# Reshaping a minibinder for a Rickettsia protein

The target is UPF0235 protein A1I_04385 from Rickettsia bellii: MKFFVYNPLLKTASLNIKVKAAAKSNDIKEFIIINDVLHLKLSIKAHAQQGKANEEIINFLAKEWQLLRSNLEITKGHTNSLKTILIKNIDEEYLNLILKPYIK

The starting minibinder has 76 residues: MSEEKFRILSKQNPDVAFGFFKRLKKISGKKASDEELEEEFVELFRAYLRTNGVPDSAITDDDLRELYQYLKRRYG

This is the structural model for those sequences.
């Protein structure tokens, strides 16, 4: 079971997340299994008003993972707590290192 | 590591090196030795540099160790 799907030719990764909006703090939790797919749990302070939560997710992950915001895109689940993030221009080893602490 | 390389690493992304230092201290610092933290820092920053298109030949692992030691002296 994979934590993300990596395309080595394009140097992109697809990462599934589950978002709790209107939380007390922005936090990255652990990976959980939903419908046999691993999702990284996030809590985000922004309310579930669309654009706002999605923008805050991108800003938060970019800062936390030292990535350019322009290299992060929500590709699925724009209005759903279950979302897919596309990460562009990413080294697989780097992504493995930054996600490792979330694996319980 | 030359002063120019050090300045470029710390100034092009002024919070990146400090951010990695803080992250490692937060996540691993209570359980890891200083030598382990240094090597984790080198590994993480090397992978970061590769993601940003910096070839391994441009910045040596010893350059990254010197950067870690600088951050440790200043913030450790």
């Amino acid at each position: 079971m994979k934590f993300f799907v990596y395309n080595p030719l394009l140097k992109t990764a697809s990462l599934n997340i589950k978002v709790k909006a209107a939380a007390k703090s922005n936090d990255i939790k652990e990976f959980i299994i939903i419908n046999d797919v691993l999702h990284l749990k996030l809590s985000i302070k922004a309310h579930a008003q669309q654009g706002k939560a999605n923008e805050e997710i991108i800003n938060f992950l970019a800062k936390e993972w030292q990535l350019l915001r322009s290299n992060l895109e929500i590709t699925k689940g724009h209005t759903n707590s279950l979302k897919t993030i596309l990460i562009k221009n990413i080294d697989e080893e780097y992504l493995n290192l930054i996600l490792k602490p979330y694996i319980k | 590591m030359s002063e120019e390389k050090f300045r470029i690493l710390s100034k092009q992304n002024p919070d990146v090196a400090f951010g990695f230092f803080k992250r490692l201290k937060k996540i691993s610092g209570k359980k890891a030795s200083d030598e382990e933290l240094e090597e984790e820092f080198v590994e993480l920053f090397r992978a970061y540099l590769r993601t940003n298109g910096v070839p391994d030949s441009a910045i040596t692992d010893d350059d990254l160790r010197e950067l870690y030691q600088y951050l440790k002296r200043r913030y450790g």

The target site is a hydrophobic strip (Ile90, Tyr94, Leu97, Ile98, Pro101) bordered by Gln66 and the acidic Glu64, Asp91 and Glu93. The binder meets it with helices 2 and 3.

All structures and shifts in binding here are computed predictions, with nothing measured. Each mutant changes the template, meaning the best binder so far, and is compared with it.

## Mutant 1

Leucine in place of Val16 and isoleucine in place of Glu43 give a large predicted loss. Glu43 lies against target Leu97 near the like-charged Glu93, so a hydrophobic replacement looks sensible. The mutant cannot be placed reliably, however, leaving the loss unexplained.

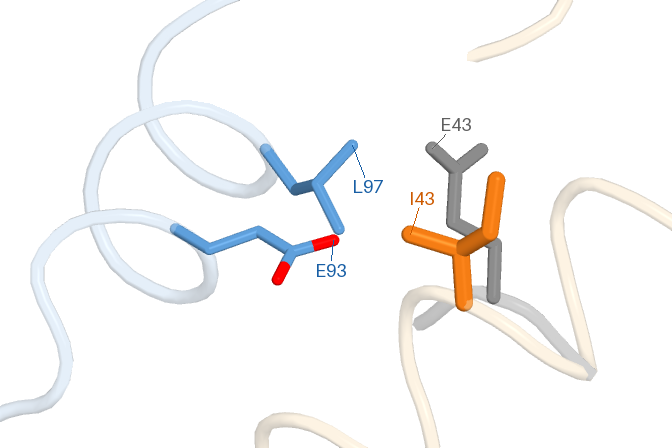
Isoleucine (orange) in place of Glu43 (gray), with target Glu93 and Leu97 (blue). In every panel, a dashed line is a polar contact in that particular model; the text counts only contacts that most of the models share.

## Mutant 2

With glycine in place of Val16 and arginine in place of Ile27, the binder badly underperforms in silico, and its position becomes uncertain. Ile27 rests on target Pro101, whose nonpolar ring may be a poor partner for a charge.

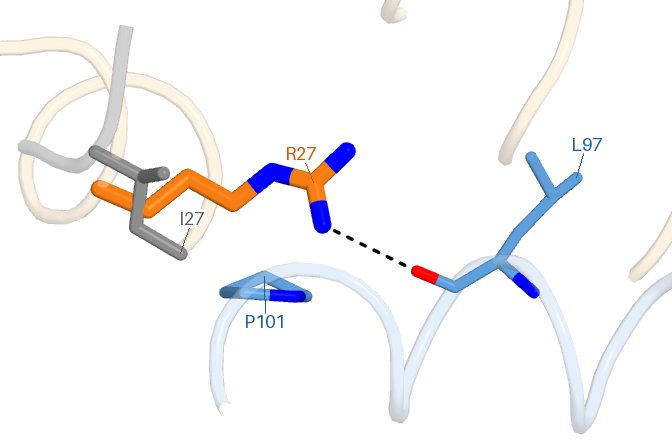
Arginine in place of Ile27, with target Leu97 and Pro101.

## Mutant 3

Leucine in place of Phe20, aspartate in place of Ser57 and glutamate in place of Gln69 bring a predicted gain, making this the template. The smaller leucine keeps target Gln66 but releases Tyr94, while the other two make no lasting contact. Binder Ala47 and Arg50 now pack against target Glu93 and Asp91 respectively, so helix 3 may sit better.

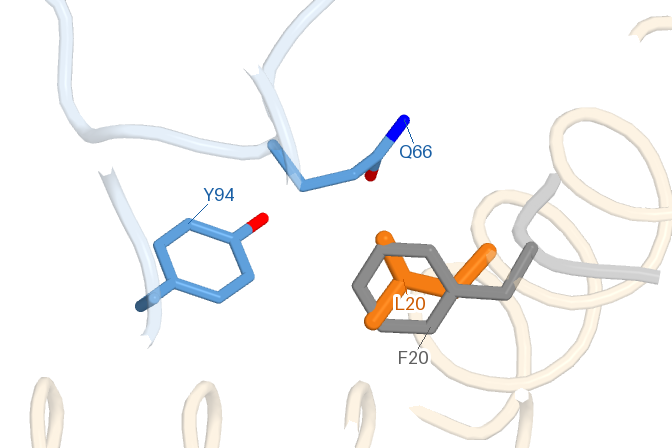
Leucine in place of Phe20, with target Gln66 and Tyr94.

## Mutant 4

Isoleucine in place of Leu44, tryptophan in place of Tyr48 and tyrosine in place of Arg50 cause a steep predicted loss. No convincing complex forms, perhaps because the first two disturb packing on target Tyr94 while the third removes a salt bridge to target Glu93.

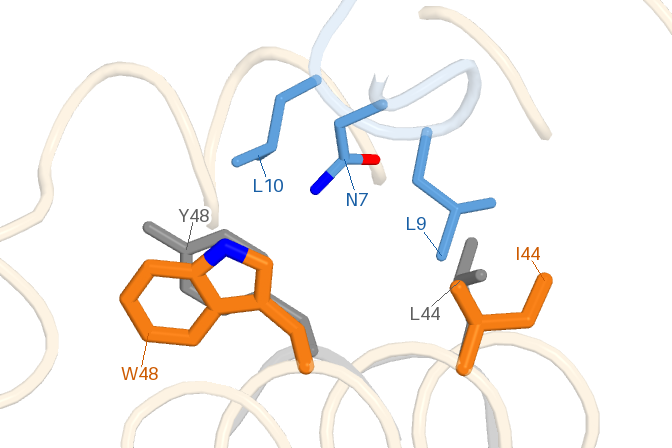
Isoleucine and tryptophan in place of Leu44 and Tyr48, the old binder overlaid on the new pose, with target Asn7, Leu9 and Leu10.

## Mutant 5

Glycine in place of Val16, methionine in place of Leu20, phenylalanine in place of Tyr48 and lysine in place of Asp61 leave predicted binding about level. Gly16 swaps packing on target Gln66 for a backbone hydrogen bond. Met20 reaches target Tyr94 and Phe48 stays against it, suggesting the lost hydroxyl is dispensable here. The template stays.

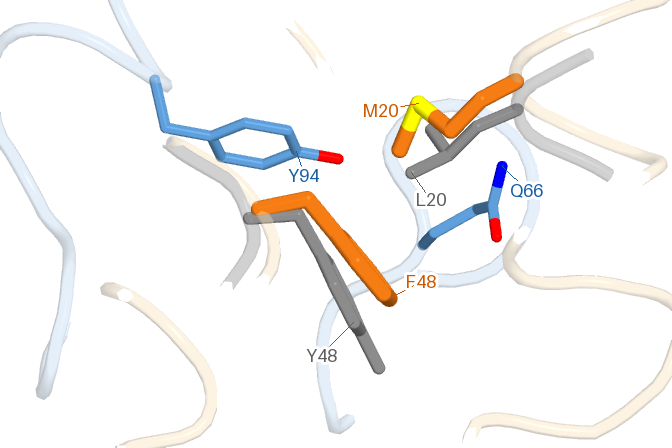
Methionine and phenylalanine in place of Leu20 and Tyr48, with target Gln66 and Tyr94.

## Mutant 6

Carrying asparagine in place of Gly19, glutamine in place of Tyr48 and lysine in place of Arg50, this mutant underperforms in silico. Gln48 still meets target Tyr94, but Lys50 loses the salt bridge to target Glu93, possibly for lack of arginine's reach. Binder Arg23 also shifts from target Ile98 to Glu64.

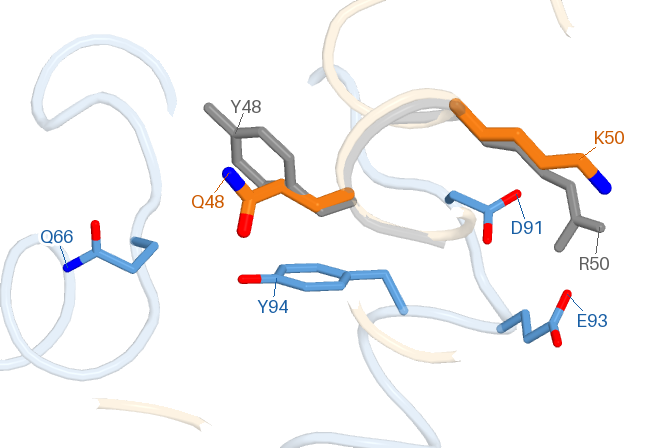
Glutamine and lysine in place of Tyr48 and Arg50, with target Asp91, Glu93 and Tyr94.

## Mutant 7

Proline in place of Gln12 and arginine in place of Lys26 yield a large predicted gain and become part of the template. Lys26 has no steady partner, whereas Arg26 forms a salt bridge with target Glu64, as does binder Arg23. That pairing plausibly drives the gain, though Pro12, without touching the target, might stiffen its loop.

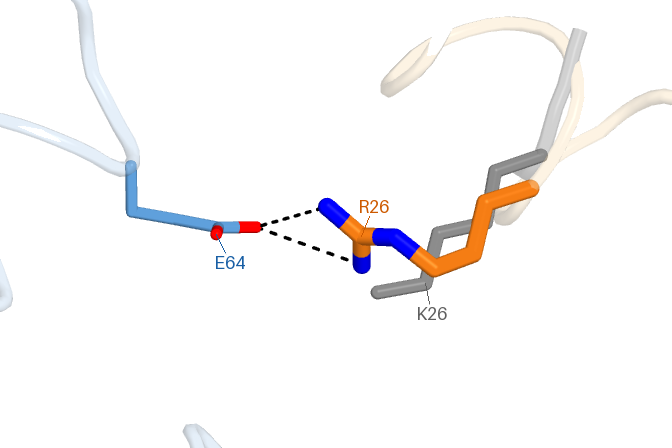
Arginine in place of Lys26, with target Glu64.

## Mutant 8

Lysine in place of each of Glu43, Tyr48 and Arg50 produces a heavy predicted loss, with no dependable placement. Positive charge might seem suited to the target's acidic rim, but it costs the ring against target Tyr94 and the arginine paired with target Glu93.

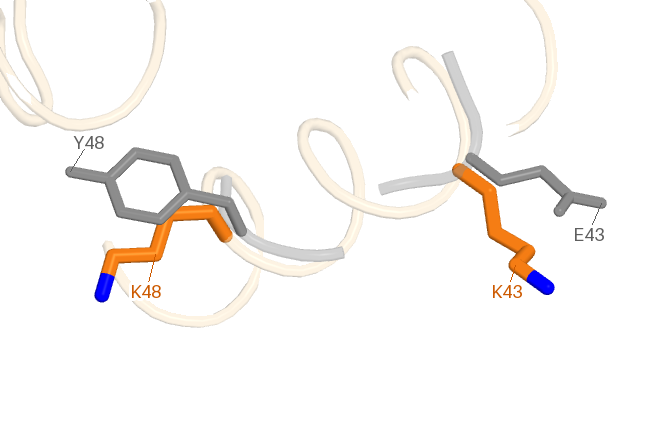
Lysines in place of Glu43 and Tyr48, the old binder overlaid on the new pose.

## Mutant 9

With leucine in place of Met1, alanine in place of Val16, tyrosine in place of Ser28 and methionine in place of Asn52, the binder strongly outperforms in silico and becomes the template. Tyr28 reaches target Pro101, which serine does not, and aromatic rings often stack well on proline. Ala16 stays against target Gln66, Met52 grazes target Gln66 and Leu67, and Leu1 has no partner.

Binder Asn13 and Tyr48 also engage target Gln66, and binder Glu40 pairs with target Lys100. No single change can claim the credit.

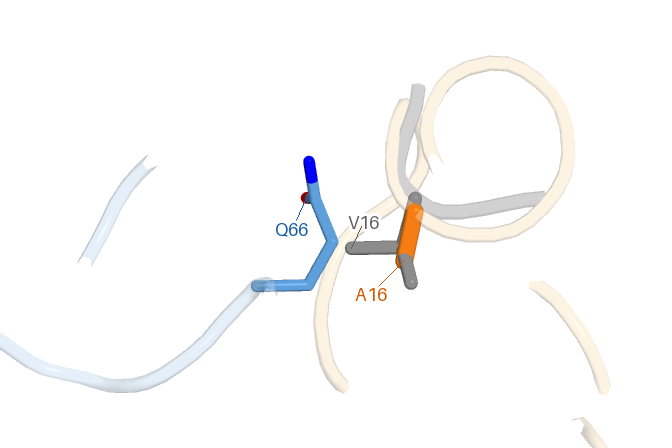
Alanine in place of Val16, with target Gln66.

## Mutant 10

Leucine in place of Asn13, valine in place of Tyr48 and alanine in place of Arg50 lead to a large predicted loss. The complex is uncertain, but leucine's side chain cannot hydrogen-bond to target Gln66, valine offers target Tyr94 less surface, and alanine cannot form salt bridges with target Asp91 and Glu93.

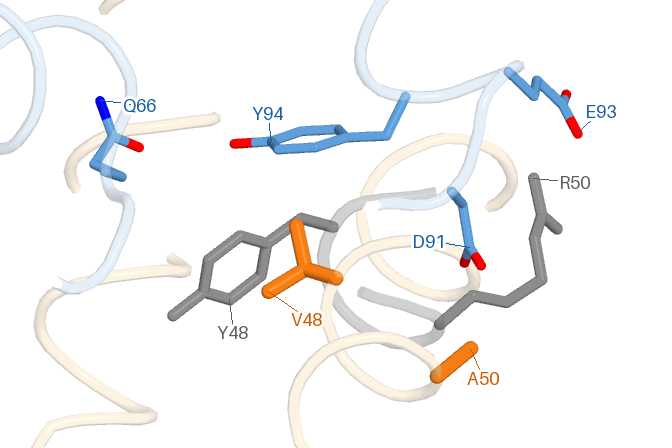
Valine and alanine in place of Tyr48 and Arg50, with target Gln66, Asp91, Glu93 and Tyr94.

## Mutant 11

This mutant has threonine in place of Ala16, leucine in place of Arg23, lysine in place of Glu43 and leucine in place of Tyr48. It underperforms severely in silico, with no clear binding mode. One likely cost is Arg23, which pairs with target Glu64 and hydrogen-bonds to target Tyr102 and the Ile98 backbone.

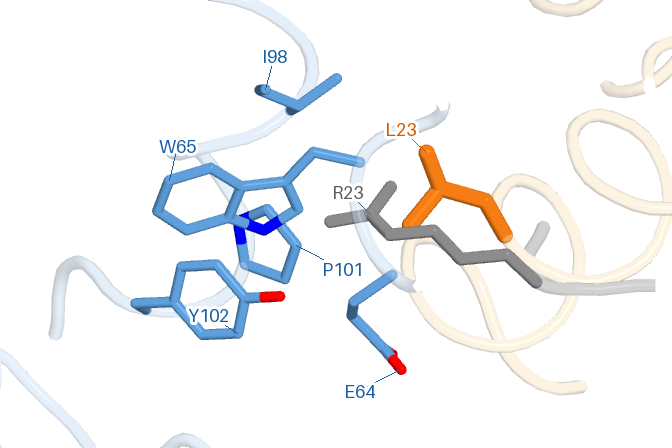
Leucine in place of Arg23, with target Glu64, Ile98 and Tyr102.

## Mutant 12

Glycine in place of Ala16, serine in place of both Tyr28 and Thr51, and phenylalanine in place of Tyr48 give a predicted loss. Ser28 lets go of target Pro101, while Ser51 keeps the hydrogen bond to target Asp91's backbone but loses Ile90. Phe48 retains its partners and Gly16 bonds to target Gln66, so the serines' reduced packing is a plausible cause.

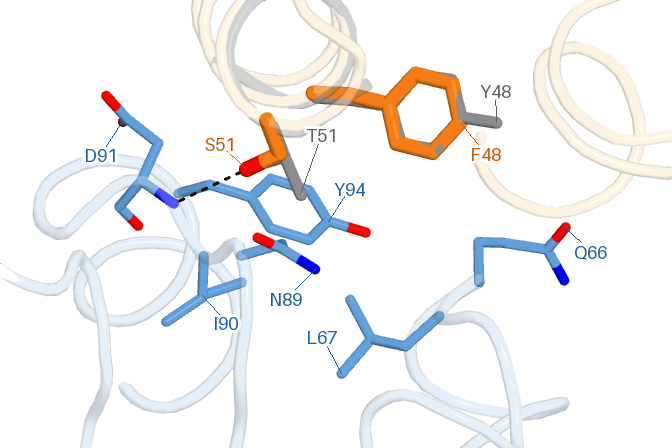
Serine and phenylalanine in place of Thr51 and Tyr48, with target Gln66, Ile90, Asp91 and Tyr94.

## Mutant 13

Glutamine in place of Tyr28, tryptophan in place of Leu44, histidine in place of Arg50 and leucine in place of Met52 bring a sharp predicted loss. No trustworthy structure emerges. Tryptophan may crowd target Tyr94 and Leu97, and the short, mostly neutral histidine is unlikely to preserve arginine's salt bridges.

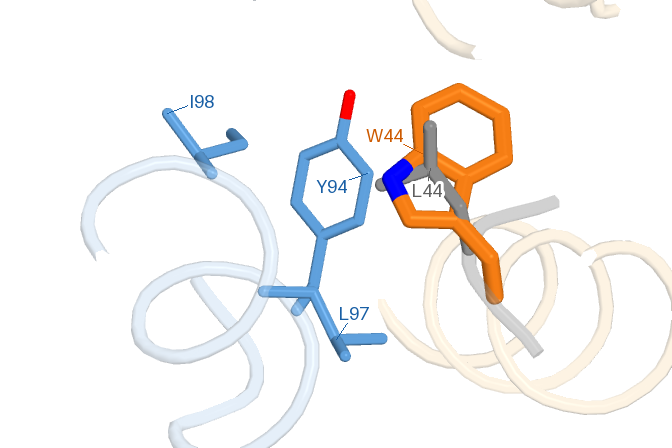
Tryptophan in place of Leu44, with target Tyr94, Leu97 and Ile98.

## Mutant 14

Given glutamate in place of Arg23, tryptophan in place of both Arg26 and Leu44, and tyrosine in place of Arg50, the binder greatly underperforms in silico. Its placement is doubtful. The arginines that pair with the target's acids are gone, and Glu23 may repel target Glu64.

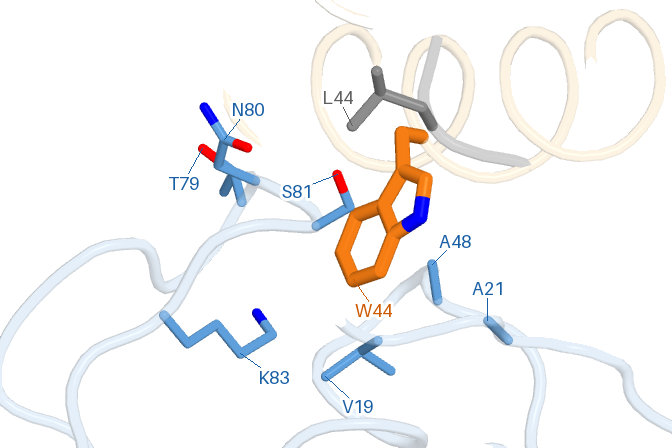
Tryptophan in place of Leu44, the old binder overlaid on the new pose, with target residues including Val19, Thr79 and Lys83.

## Mutant 15

Glutamine in place of Gly19, histidine in place of Arg26, serine in place of Tyr48 and methionine in place of Thr51 add up to a large predicted loss. Without a credible complex, we can only infer that the old contacts with target Glu64, Tyr94 and Ile90 suffer.

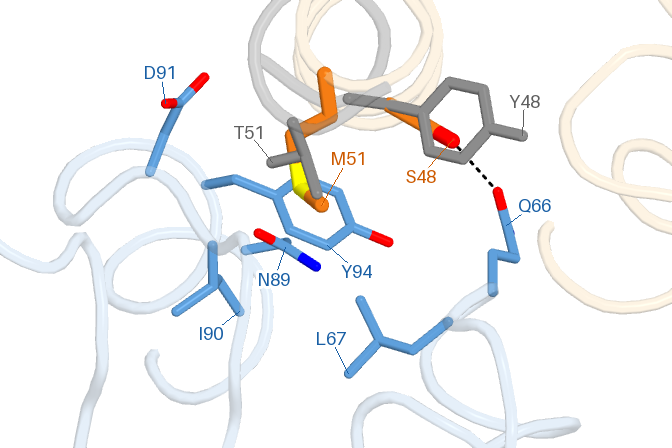
Methionine and serine in place of Thr51 and Tyr48, with target Gln66, Ile90, Asp91 and Tyr94.

## Mutant 16

Leucine in place of Ile27, glutamate in place of Tyr28 and glutamine in place of Glu40 roughly tie with the template in silico, so they are not kept. Leu27 and Glu28 both still touch target Pro101. Gln40 drops the salt bridge to target Lys100, perhaps offset by Leu27 reaching target Tyr102.

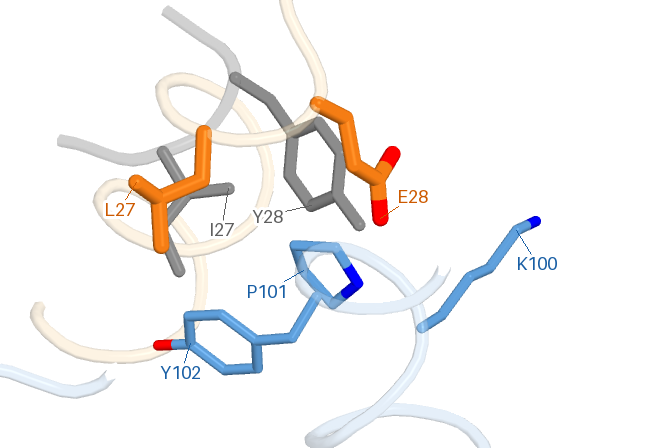
Leucine and glutamate in place of Ile27 and Tyr28, with target Lys100, Pro101 and Tyr102.

## What this target wants

The best design is mutant 9, which inherits the changes of mutants 3 and 7 and far outperforms the start in silico: LSEEKFRILSKPNPDAAFGLFKRLKRIYGKKASDEELEEEFVELFRAYLRTMGVPDDAITDDDLRELYEYLKRRYG

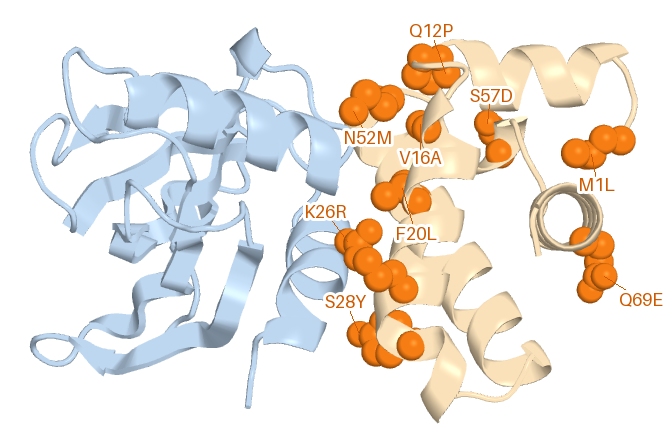
The final complex, target pale blue and binder pale orange, with side chains changed from the start as orange spheres.

The predictions favor arginines facing the target's acids: binder positions 23 and 26 for Glu64, and 50 for Asp91 and Glu93. Lysine at 26 or 50 does not make those salt bridges.

Along the hydrophobic strip, they favor leucine at binder position 44 and tyrosine, or possibly phenylalanine, at 48 against target Tyr94. Threonine at 51 suits target Ile90 and the Asp91 backbone. Target Pro101 appears to prefer an aliphatic residue at 27 and something longer than serine at 28, while binder Asn13, Ala16 and Leu20 surround target Gln66.

The predictions disfavor replacing binder Arg23, Leu44 or Arg50, and losing the ring at 48. Mutants with isoleucine or lysine in place of Glu43 also fare badly, despite removing a like-charge pairing. All these changes come bundled with others, so each preference remains an inference.